Residue-by-residue edits to a minibinder for nucleoid-associated protein DHV70_01890

The target is nucleoid-associated protein DHV70_01890, from Bacillota; the sequence shown may be one domain of it.

Target sequence: MNINMLMQQAKKMQNDMEKAKEEVSKKTFTAKQPLVEVEVNGDTEITKINISKDIEKEDIEVLEDMILIATNEAISAAKKEMEEKLGKIGQGLPNIF
Starting binder sequence: SEDALENMENFMEEVVEVIVEEIEELEEEGGGEESEEEKRELIQLLVNLIENFDFFADVMLDN

The predicted pose of the binder on its target:
């Protein structure tokens, strides 16, 4: 294996990974439940939680579950997008064997 | 494409091993300004690759 060729491929992979990180970081991933909407960015940071103003006192017991579900769904969507980007980068690499 | 993520991991392991070996060879030779500059570039590449890979590994390894 040529060391110079390997280093060129490593630098290309680094650039591709940084580009993928930037592309996903610019995206917003949203999930909803009946009374809650959660947005996360591609770094899986929660950027917005919107709770319906029509919420009633009795709804508080289920509100926590709605937030949990919406948050996990939004995070899962962000992770799936990153996995797809990584998969494409891996496909572009030379097969070592 | 079956194991694209595994291919990335194997490639990364190979690259890290080669970089570490090259750094060790440069240290054994000792040497002037060019050898120290080359070592510095290899270390920087290694650091960048590890940092980017750690970020993505959390995604790939289920976090």

Every structure and binding outcome below is computed, not measured: none of these binders has been made or tested.

Trial 1. The edits are Leu5Gln and Asn7Gln in helix 1, and Asn52Ser and Asp62Ser in helix 2. In the baseline, Leu5 rests against the target's Leu86, Asn7 hydrogen-bonds to the backbone of Gly90 and Leu93, Asn52 meets Met17, and Asp62 has no steady contact. Next to the baseline, the variant is predicted to bind the target far better. The new side chains themselves touch little: Gln5 has no steady partner, and the other three make only slight contacts. Nearby, though, Met8 now reaches Met13, while Phe55 and Val59 both gain Leu86. The benefit may come from this resettling, but the contacts don't show which edit matters. All four are carried forward.

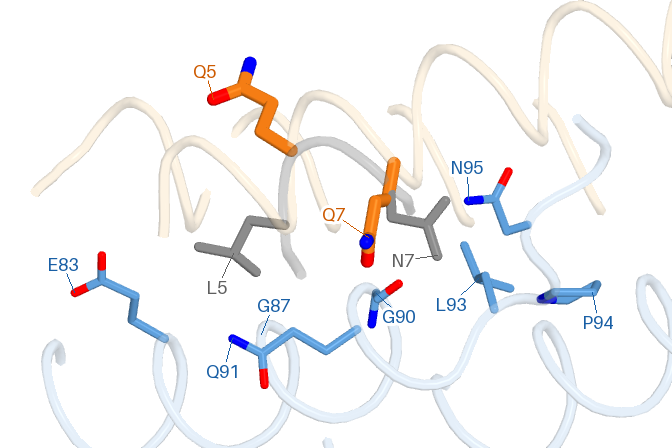
Close-up of Asn7Gln and Leu5Gln, with the old side chains gray, the new ones orange and the target's Glu83, Gly87, Gly90, Gln91, Leu93, Pro94 and Asn95 blue. Throughout, dashed lines are the polar contacts of just the one model drawn; the text counts only contacts that most of the models share.

Trial 2. Four edits fall in helix 1: Met8Leu, Phe11Ile, Val15Lys and Glu22Val. Met8 touches the target's Met13 and Leu93; Phe11 covers Leu6, Gln9, Ala10, Met13, Leu93 and Pro94; Val15 meets Leu6 and Ala10; Glu22 has no steady contact. Predicted binding to the target after these edits: much reduced. The binder takes up a different pose, in which Leu8 meets Glu83 and Leu86, Lys15 meets Leu93, Val22 meets Phe97, and Ile11 has no steady partner. A likely factor is the charge that Lys15 brings to a spot where valine met nonpolar residues. The baseline stays as it was.

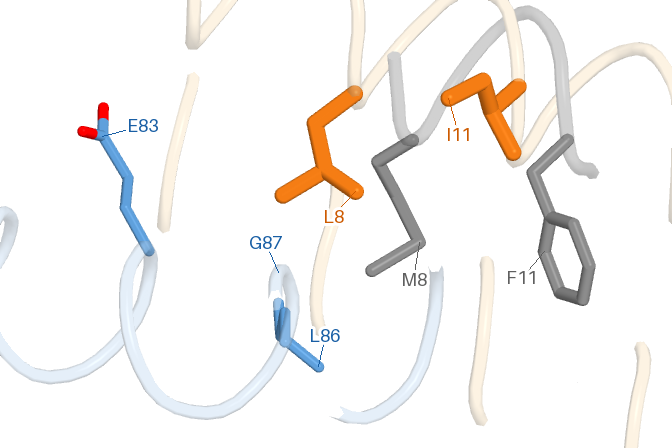
Close-up of Phe11Ile and Met8Leu, the old binder laid onto the new pose, with the target's Glu83, Leu86 and Gly87.

Trial 3. The edits are Glu2Met and Ile19Val in helix 1, and Gln44Arg and Phe55Leu in helix 2. Ile19 touches the target's Met7, and Phe55 touches Lys21, Met82 and Leu86; Glu2 and Gln44 have no steady contact. If these edits are introduced, the predicted verdict for binding is a large impairment. Leu55 now meets Met17 and Lys21 but loses Met82 and Leu86, and Val19 loses Met7. Leucine is smaller than phenylalanine and probably fills the site around position 55 less well. None of the edits is kept.

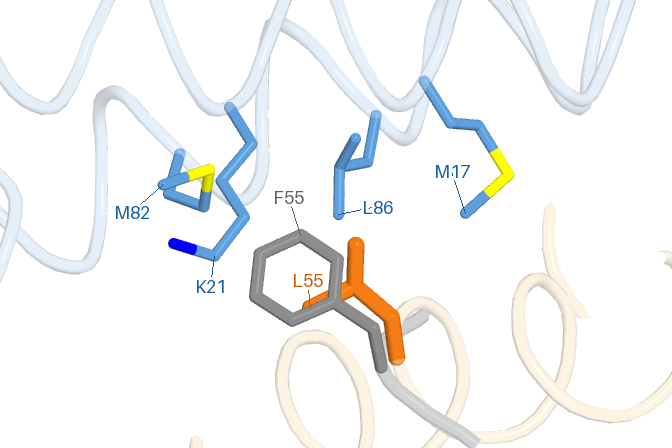
Close-up of Phe55Leu, with the target's Met17, Lys21, Met82 and Leu86.

Trial 4. The edits are Met8Leu, Phe11Leu and Glu14Lys in helix 1, and Leu45Tyr in helix 2. Met8 and Phe11 hold the contacts described in trial 2, Glu14 lies against the target's Ile96, and Leu45 against Lys11. This variant vs. the baseline: predicted to be far weaker. The model gives no reliable placement for it, so new contacts can't be read. One plausible reason is that Leu11 lacks the aromatic ring that spans so many target residues. The baseline is unchanged.

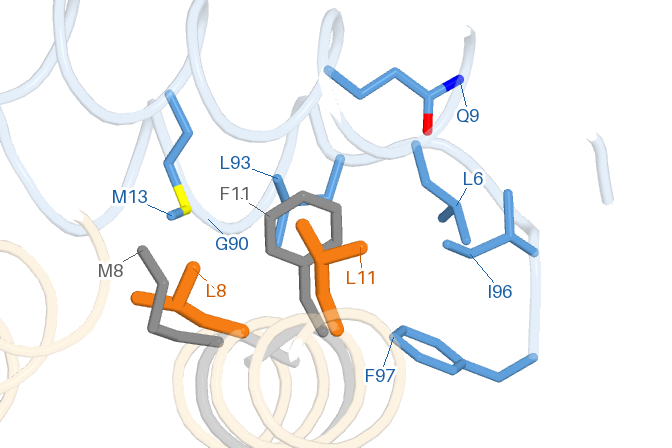
Close-up of Phe11Leu and Met8Leu, with the target's Leu6, Gln9, Met13, Gly90, Leu93, Ile96 and Phe97.

Trial 5. The edits are Met8Arg and Val15Leu in helix 1, and Leu42Met and Leu49Ala in helix 2. Met8 touches the target's Met13 and Leu93, Val15 touches Leu6 and Ala10, Leu42 only grazes Met7, and Leu49 meets Ala10. For binding to the target, this set is predicted to be strongly harmful. Again the binder can't be placed with confidence. Arg8 would set a positive charge beside nonpolar Met13 and Leu93, a probable cost. The earlier design remains the baseline.

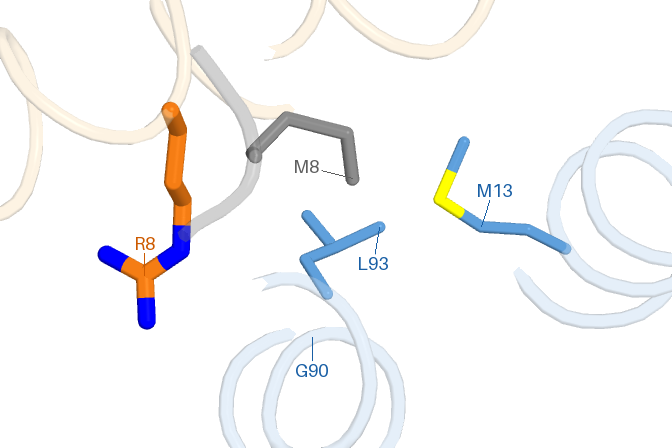
Close-up of Met8Arg, with the target's Met13, Gly90 and Leu93.

Trial 6. All four edits are in helix 2: Leu45Trp, Asn48Gln, Ser52Ile and Val59Ser. Leu45 touches the target's Lys11, Asn48 touches Gln14, Ser52 lies lightly on Gln14 and Met17, and Val59 meets Met82, Glu83 and Leu86. The predicted interaction between the target and this variant suffers badly. Its pose is too uncertain to list contacts. Ser59, small and polar, is likely a poor replacement for valine beside Met82 and Leu86. The edits are dropped.

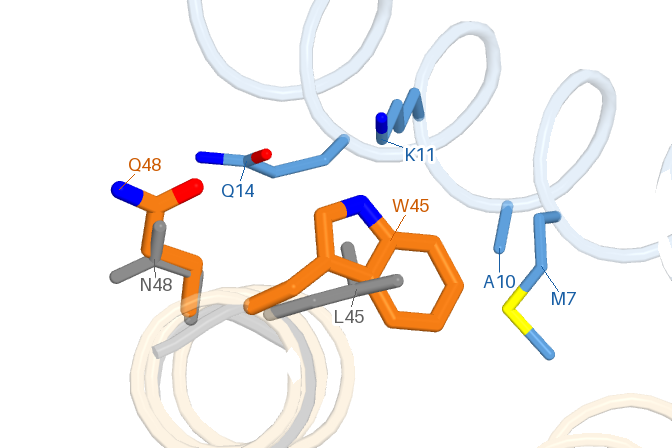
Close-up of Leu45Trp and Asn48Gln, the variant laid onto the earlier design's pose, with the target's Met7, Ala10, Lys11 and Gln14.

Trial 7. The edits are Glu22Lys in helix 1, and Leu49Ile, Phe56Ile and Ser62Gly in helix 2. Glu22 has no steady contact, Leu49 meets the target's Ala10, Phe56 meets Met17 and Leu86, and Ser62 just reaches Lys79. Next to the baseline, the variant is predicted to bind the target far worse. No trustworthy pose comes out of the modelling. Ile56 has less bulk than phenylalanine and no ring, which may leave Met17 and Leu86 poorly covered. The baseline stands.

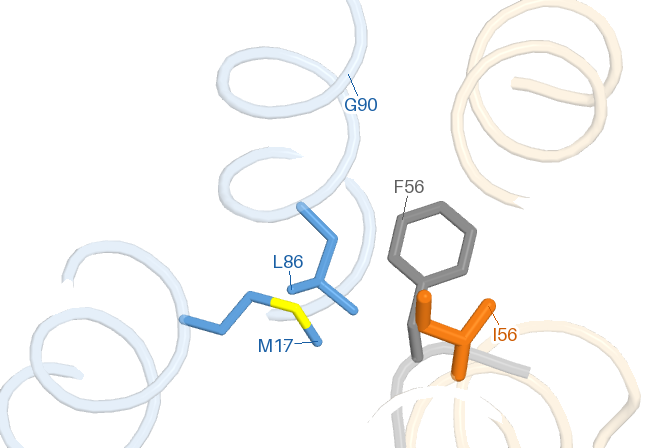
Close-up of Phe56Ile, with the target's Met17, Leu86 and Gly90.

Trial 8. The edits are Glu13Arg and Ile19Val in helix 1, and Leu45Phe and Val47Lys in helix 2. Ile19 touches the target's Met7 and Leu45 touches Lys11; Glu13 and Val47 have no steady contact. Predicted binding to the target after these edits: improved. Phe45 now meets Met7, Ala10 and Lys11, and Val19 shifts to Ile3. Two hydrogen bonds to Gln14 also appear, one from the backbone of Asn48 and one from Ser52. The larger phenylalanine probably helps by covering more of the target, though the edits were not tried separately. All four join the baseline.

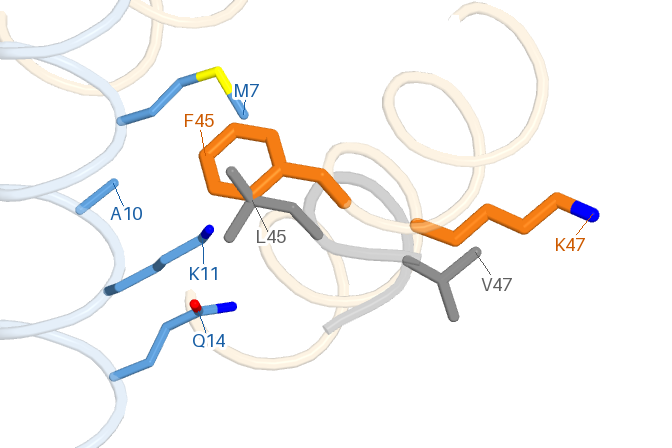
Close-up of Leu45Phe and Val47Lys, with the target's Met7, Ala10, Lys11 and Gln14.

Trial 9. The edits are Phe11Val and Val19Tyr in helix 1, and Leu42Phe and Leu49Ile in helix 2. Phe11 now covers the target's Gln9, Ala10, Met13, Leu93, Pro94 and Ile96; Val19 meets Ile3, Leu42 meets Met7, and Leu49 meets Gln14. If these edits are introduced, the predicted verdict for binding is a large impairment. The modelled complex is not dependable enough to show where the new side chains go. Val11 is much smaller than phenylalanine and likely can't span the same surface. Nothing is carried forward.

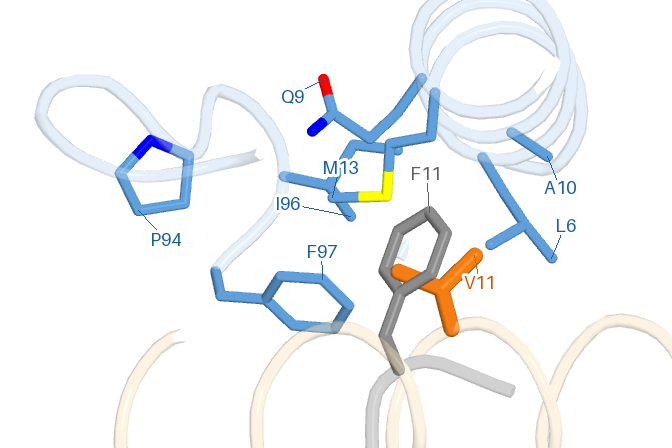
Close-up of Phe11Val, with the target's Leu6, Gln9, Ala10, Met13, Pro94, Ile96 and Phe97.

Trial 10. The edits are Glu14Arg, Val18Ile and Val19Phe in helix 1, and Phe56Tyr in helix 2. Glu14 touches the target's Leu6 and Ile96, Val18 touches Ile3 and Leu6, Val19 touches Ile3, and Phe56 touches Met17, Leu86 and Gly90. This variant vs. the baseline: predicted to be far weaker. Yet Tyr56 keeps all its contacts and Phe19 adds Leu6 and Met7. Arg14 loses Leu6, and Ile18 loses Ile3. These modest shifts don't explain so large a drop. The baseline is kept.

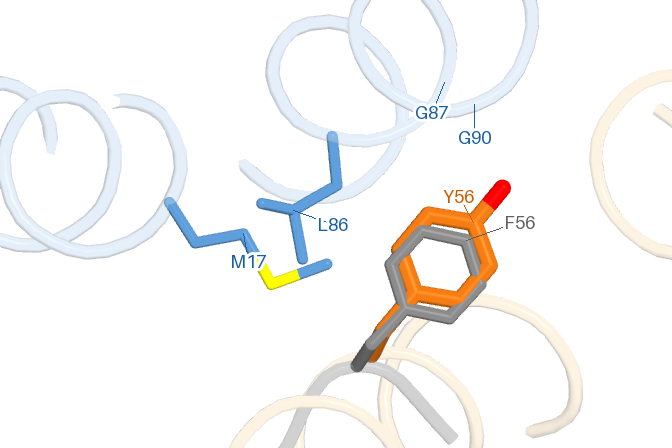
Close-up of Phe56Tyr, with the target's Met17, Leu86, Gly87 and Gly90.

Trial 11. The edits are Met8Ser and Glu14Asp in helix 1, and Phe45Tyr and Phe55His in helix 2. Met8 touches the target's Met13 and Leu93; Glu14 touches Leu6 and Ile96; Phe45 touches Met7, Ala10 and Lys11; Phe55 touches Lys21, Met82 and Leu86. For binding to the target, this set is predicted to be strongly harmful. The binder's position is left unresolved. Ser8, Tyr45 and His55 all add polarity where the target is largely nonpolar, which may be the common problem. The baseline does not change.

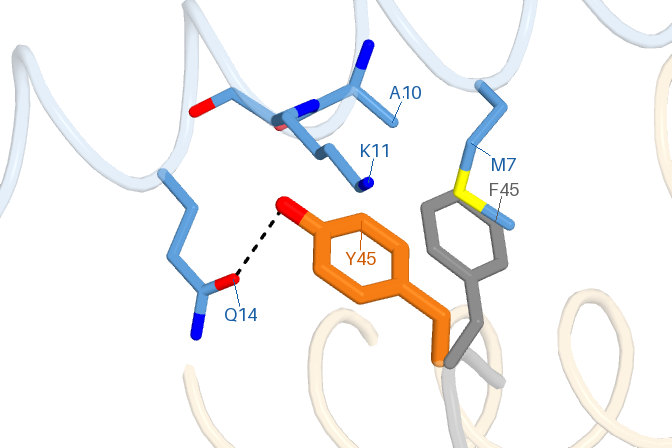
Close-up of Phe45Tyr, with the target's Met7, Ala10, Lys11 and Gln14.

Trial 12. The edits are Phe11Ile and Glu22Arg in helix 1, and Phe45Glu and Leu49Val in helix 2. Phe11 and Phe45 hold the contacts given in trials 9 and 11, Glu22 touches the target's Ile3, and Leu49 touches Gln14. The predicted interaction between the target and this variant suffers badly. No clear pose emerges. Glu45 could attract Lys11, but its charge probably sits badly beside Met7 and Ala10. The edits are set aside.

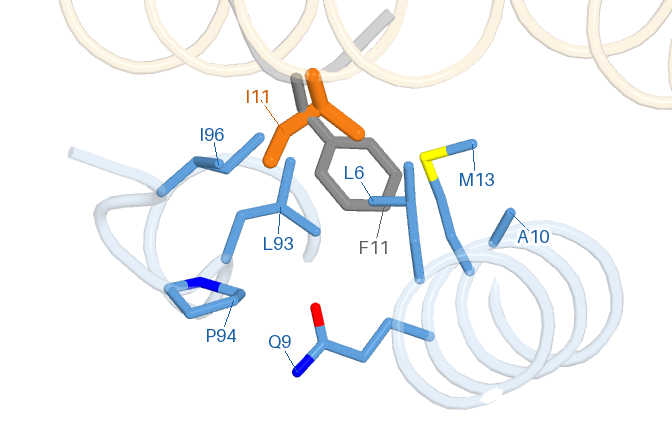
Close-up of Phe11Ile, with the target's Leu6, Gln9, Ala10, Met13, Leu93, Pro94 and Ile96.

Trial 13. Helix 2 takes all four edits: Phe45Leu, Phe55Glu, Phe56Arg and Ser62Asp. The first and last restore starting residues. Phe45 touches the target's Met7, Ala10 and Lys11; Phe55 touches Lys21, Met82 and Leu86; Phe56 touches Met17, Leu86 and Gly90; Ser62 only skims Lys79. Next to the baseline, the variant is predicted to bind the target far worse. Its placement is too doubtful to interpret. Charges at 55 and 56 likely suit Met17, Met82 and Leu86 poorly. The baseline holds.

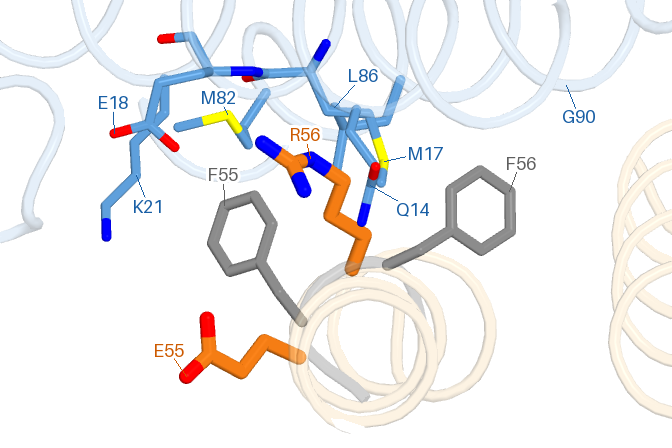
Close-up of Phe56Arg and Phe55Glu, the variant laid onto the earlier design's pose, with the target's Gln14, Met17, Glu18, Lys21, Met82, Leu86 and Gly90.

Trial 14. The edits are Phe11Trp, Glu14Leu and Glu22Asp in helix 1, and Phe45Gln in helix 2. Phe11 and Phe45 have the same contacts as in trial 12, Glu14 touches the target's Leu6 and Ile96, and Glu22 touches Ile3. Predicted binding to the target after these edits: much reduced. Trp11 gains Leu6 but loses Pro94 and Ile96, and Gln45 keeps only Met7. Leu14 and Asp22 keep their contacts. Polar Gln45 is probably a weaker match for this surface than phenylalanine. The baseline remains.

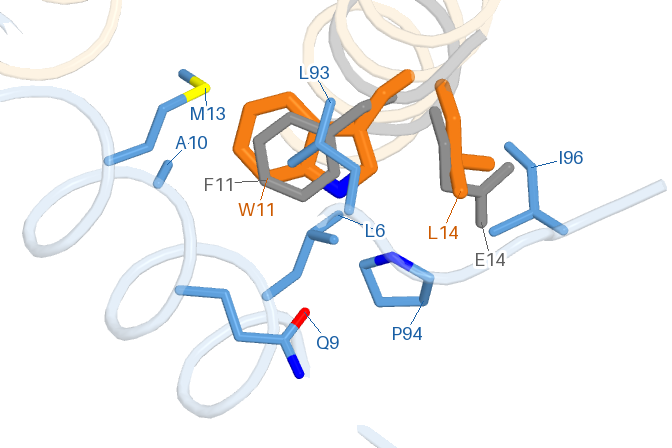
Close-up of Phe11Trp and Glu14Leu, with the target's Leu6, Gln9, Ala10, Met13, Leu93, Pro94 and Ile96.

Trial 15. The edits are Glu14Val in helix 1, Gly32Ser in the loop, and Asn48Ser and Ile50Gln in helix 2. Glu14 touches the target's Leu6 and Ile96, and the backbone of Asn48 hydrogen-bonds to Gln14; Gly32 and Ile50 have no steady contact. If these edits are introduced, the predicted verdict for binding is improvement. Val14 keeps Ile96 but not Leu6. Ser48 keeps the backbone bond and adds a side-chain hydrogen bond to Gln14. Nonpolar Val14 may also suit Ile96 better than a charged glutamate. All four edits enter the baseline.

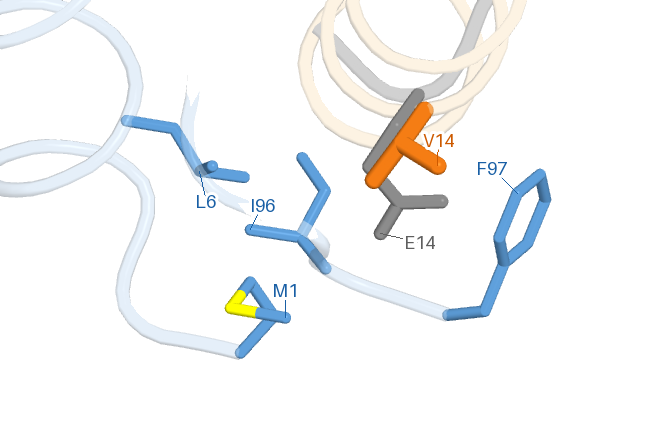
Close-up of Glu14Val, with the target's Met1, Leu6, Ile96 and Phe97.

Trial 16. The edits are Gln7Glu, Met8Ile and Val18Phe in helix 1, and Phe55Tyr in helix 2. Gln7 touches the target's Gln91; Met8 touches Met13 and Leu93; Val18 touches Ile3 and Leu6; Phe55 touches Met17, Lys21, Met82 and Leu86. This variant vs. the baseline: predicted to be far weaker. Tyr55 keeps only Lys21, Ile8 trades Met13 for Gly90, Phe18 loses Ile3, and Glu7 has only slight contacts. Tyrosine's added polarity may be unwelcome near Met17, Met82 and Leu86. The baseline is retained.

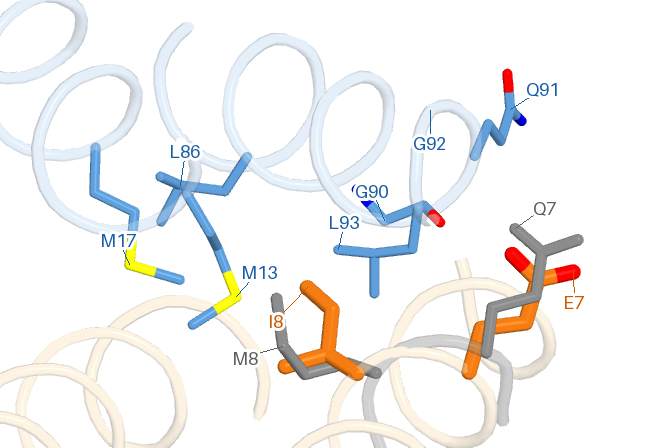
Close-up of Met8Ile and Gln7Glu, with the target's Met13, Met17, Leu86, Gly90, Gln91, Gly92 and Leu93.

Trial 17. The edits are Ala4Ile, Phe11Ala and Val18Ala in helix 1, and Val59Ile in helix 2. Ala4 touches the target's Gly87 and Gly90; Phe11 covers the six residues listed in trial 9; Val18 touches Ile3 and Leu6; Val59 touches Met82, Glu83 and Leu86. For binding to the target, this set is predicted to be harmful. Ile4 adds Gln91 and Ile59 keeps its contacts, but Ala11 meets only Phe97 and Ala18 has just a faint hold on Ile3 and Leu6. Alanine is probably too small at 11 and 18. The baseline from trial 15 stays.

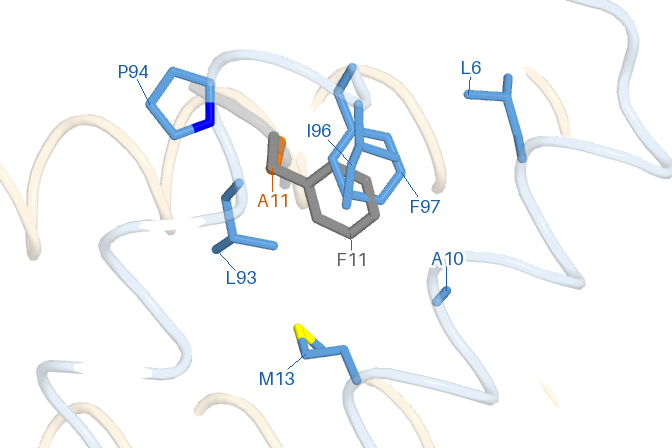
Close-up of Phe11Ala, with the target's Leu6, Ala10, Met13, Leu93, Pro94, Ile96 and Phe97.

The overall best is therefore the design from trial 15, which combines the edits of trials 1, 8 and 15. It is predicted to bind far better than the starting design.

Final binder sequence: SEDAQEQMENFMRVVVEVVVEEIEELEEEGGSEESEEEKRELIQFLKSLQESFDFFADVMLSN

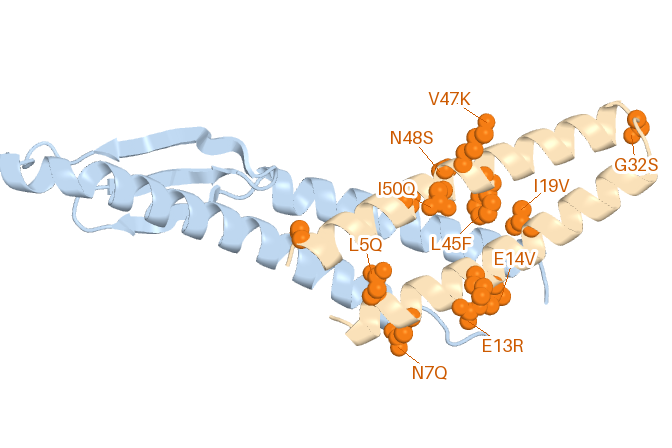
The whole final complex, target pale blue and binder pale orange, with the side chains that differ from the start as orange spheres.

What this target wants from a binder

The predictions favor two helices presenting mostly nonpolar side chains. In helix 1, Phe11 is the broadest contact, reaching the target's Gln9, Ala10, Met13, Leu93, Pro94 and Ile96. Isoleucine, leucine, valine, tryptophan and alanine there all appeared in weaker sets, so phenylalanine is the safest choice, though none was tested alone. Met8, against Met13 and Leu93, has a similar record: leucine, arginine, serine and isoleucine never came with a gain. Val14 suits Ile96, and Val15 and Val18 add nonpolar contact with Leu6.

In helix 2, the predictions favor phenylalanine at 45, 55 and 56. Phe45 serves Met7, Ala10 and Lys11, while Phe55 and Phe56 share Met17 and Leu86. Smaller, polar or charged replacements at these positions came with losses, although Leu45 was acceptable in an earlier baseline. Val59 adds contact with Met82 and Leu86. Polar side chains do have a place: Ser48 and Ser52 both hydrogen-bond to Gln14.

What to avoid, on these predictions, is charge or added polarity against the nonpolar patches, and small side chains where Phe11 sits. Because edits came in fours, these lessons are tendencies rather than isolated effects, and trial 10 is a reminder that kept contacts don't guarantee a good prediction.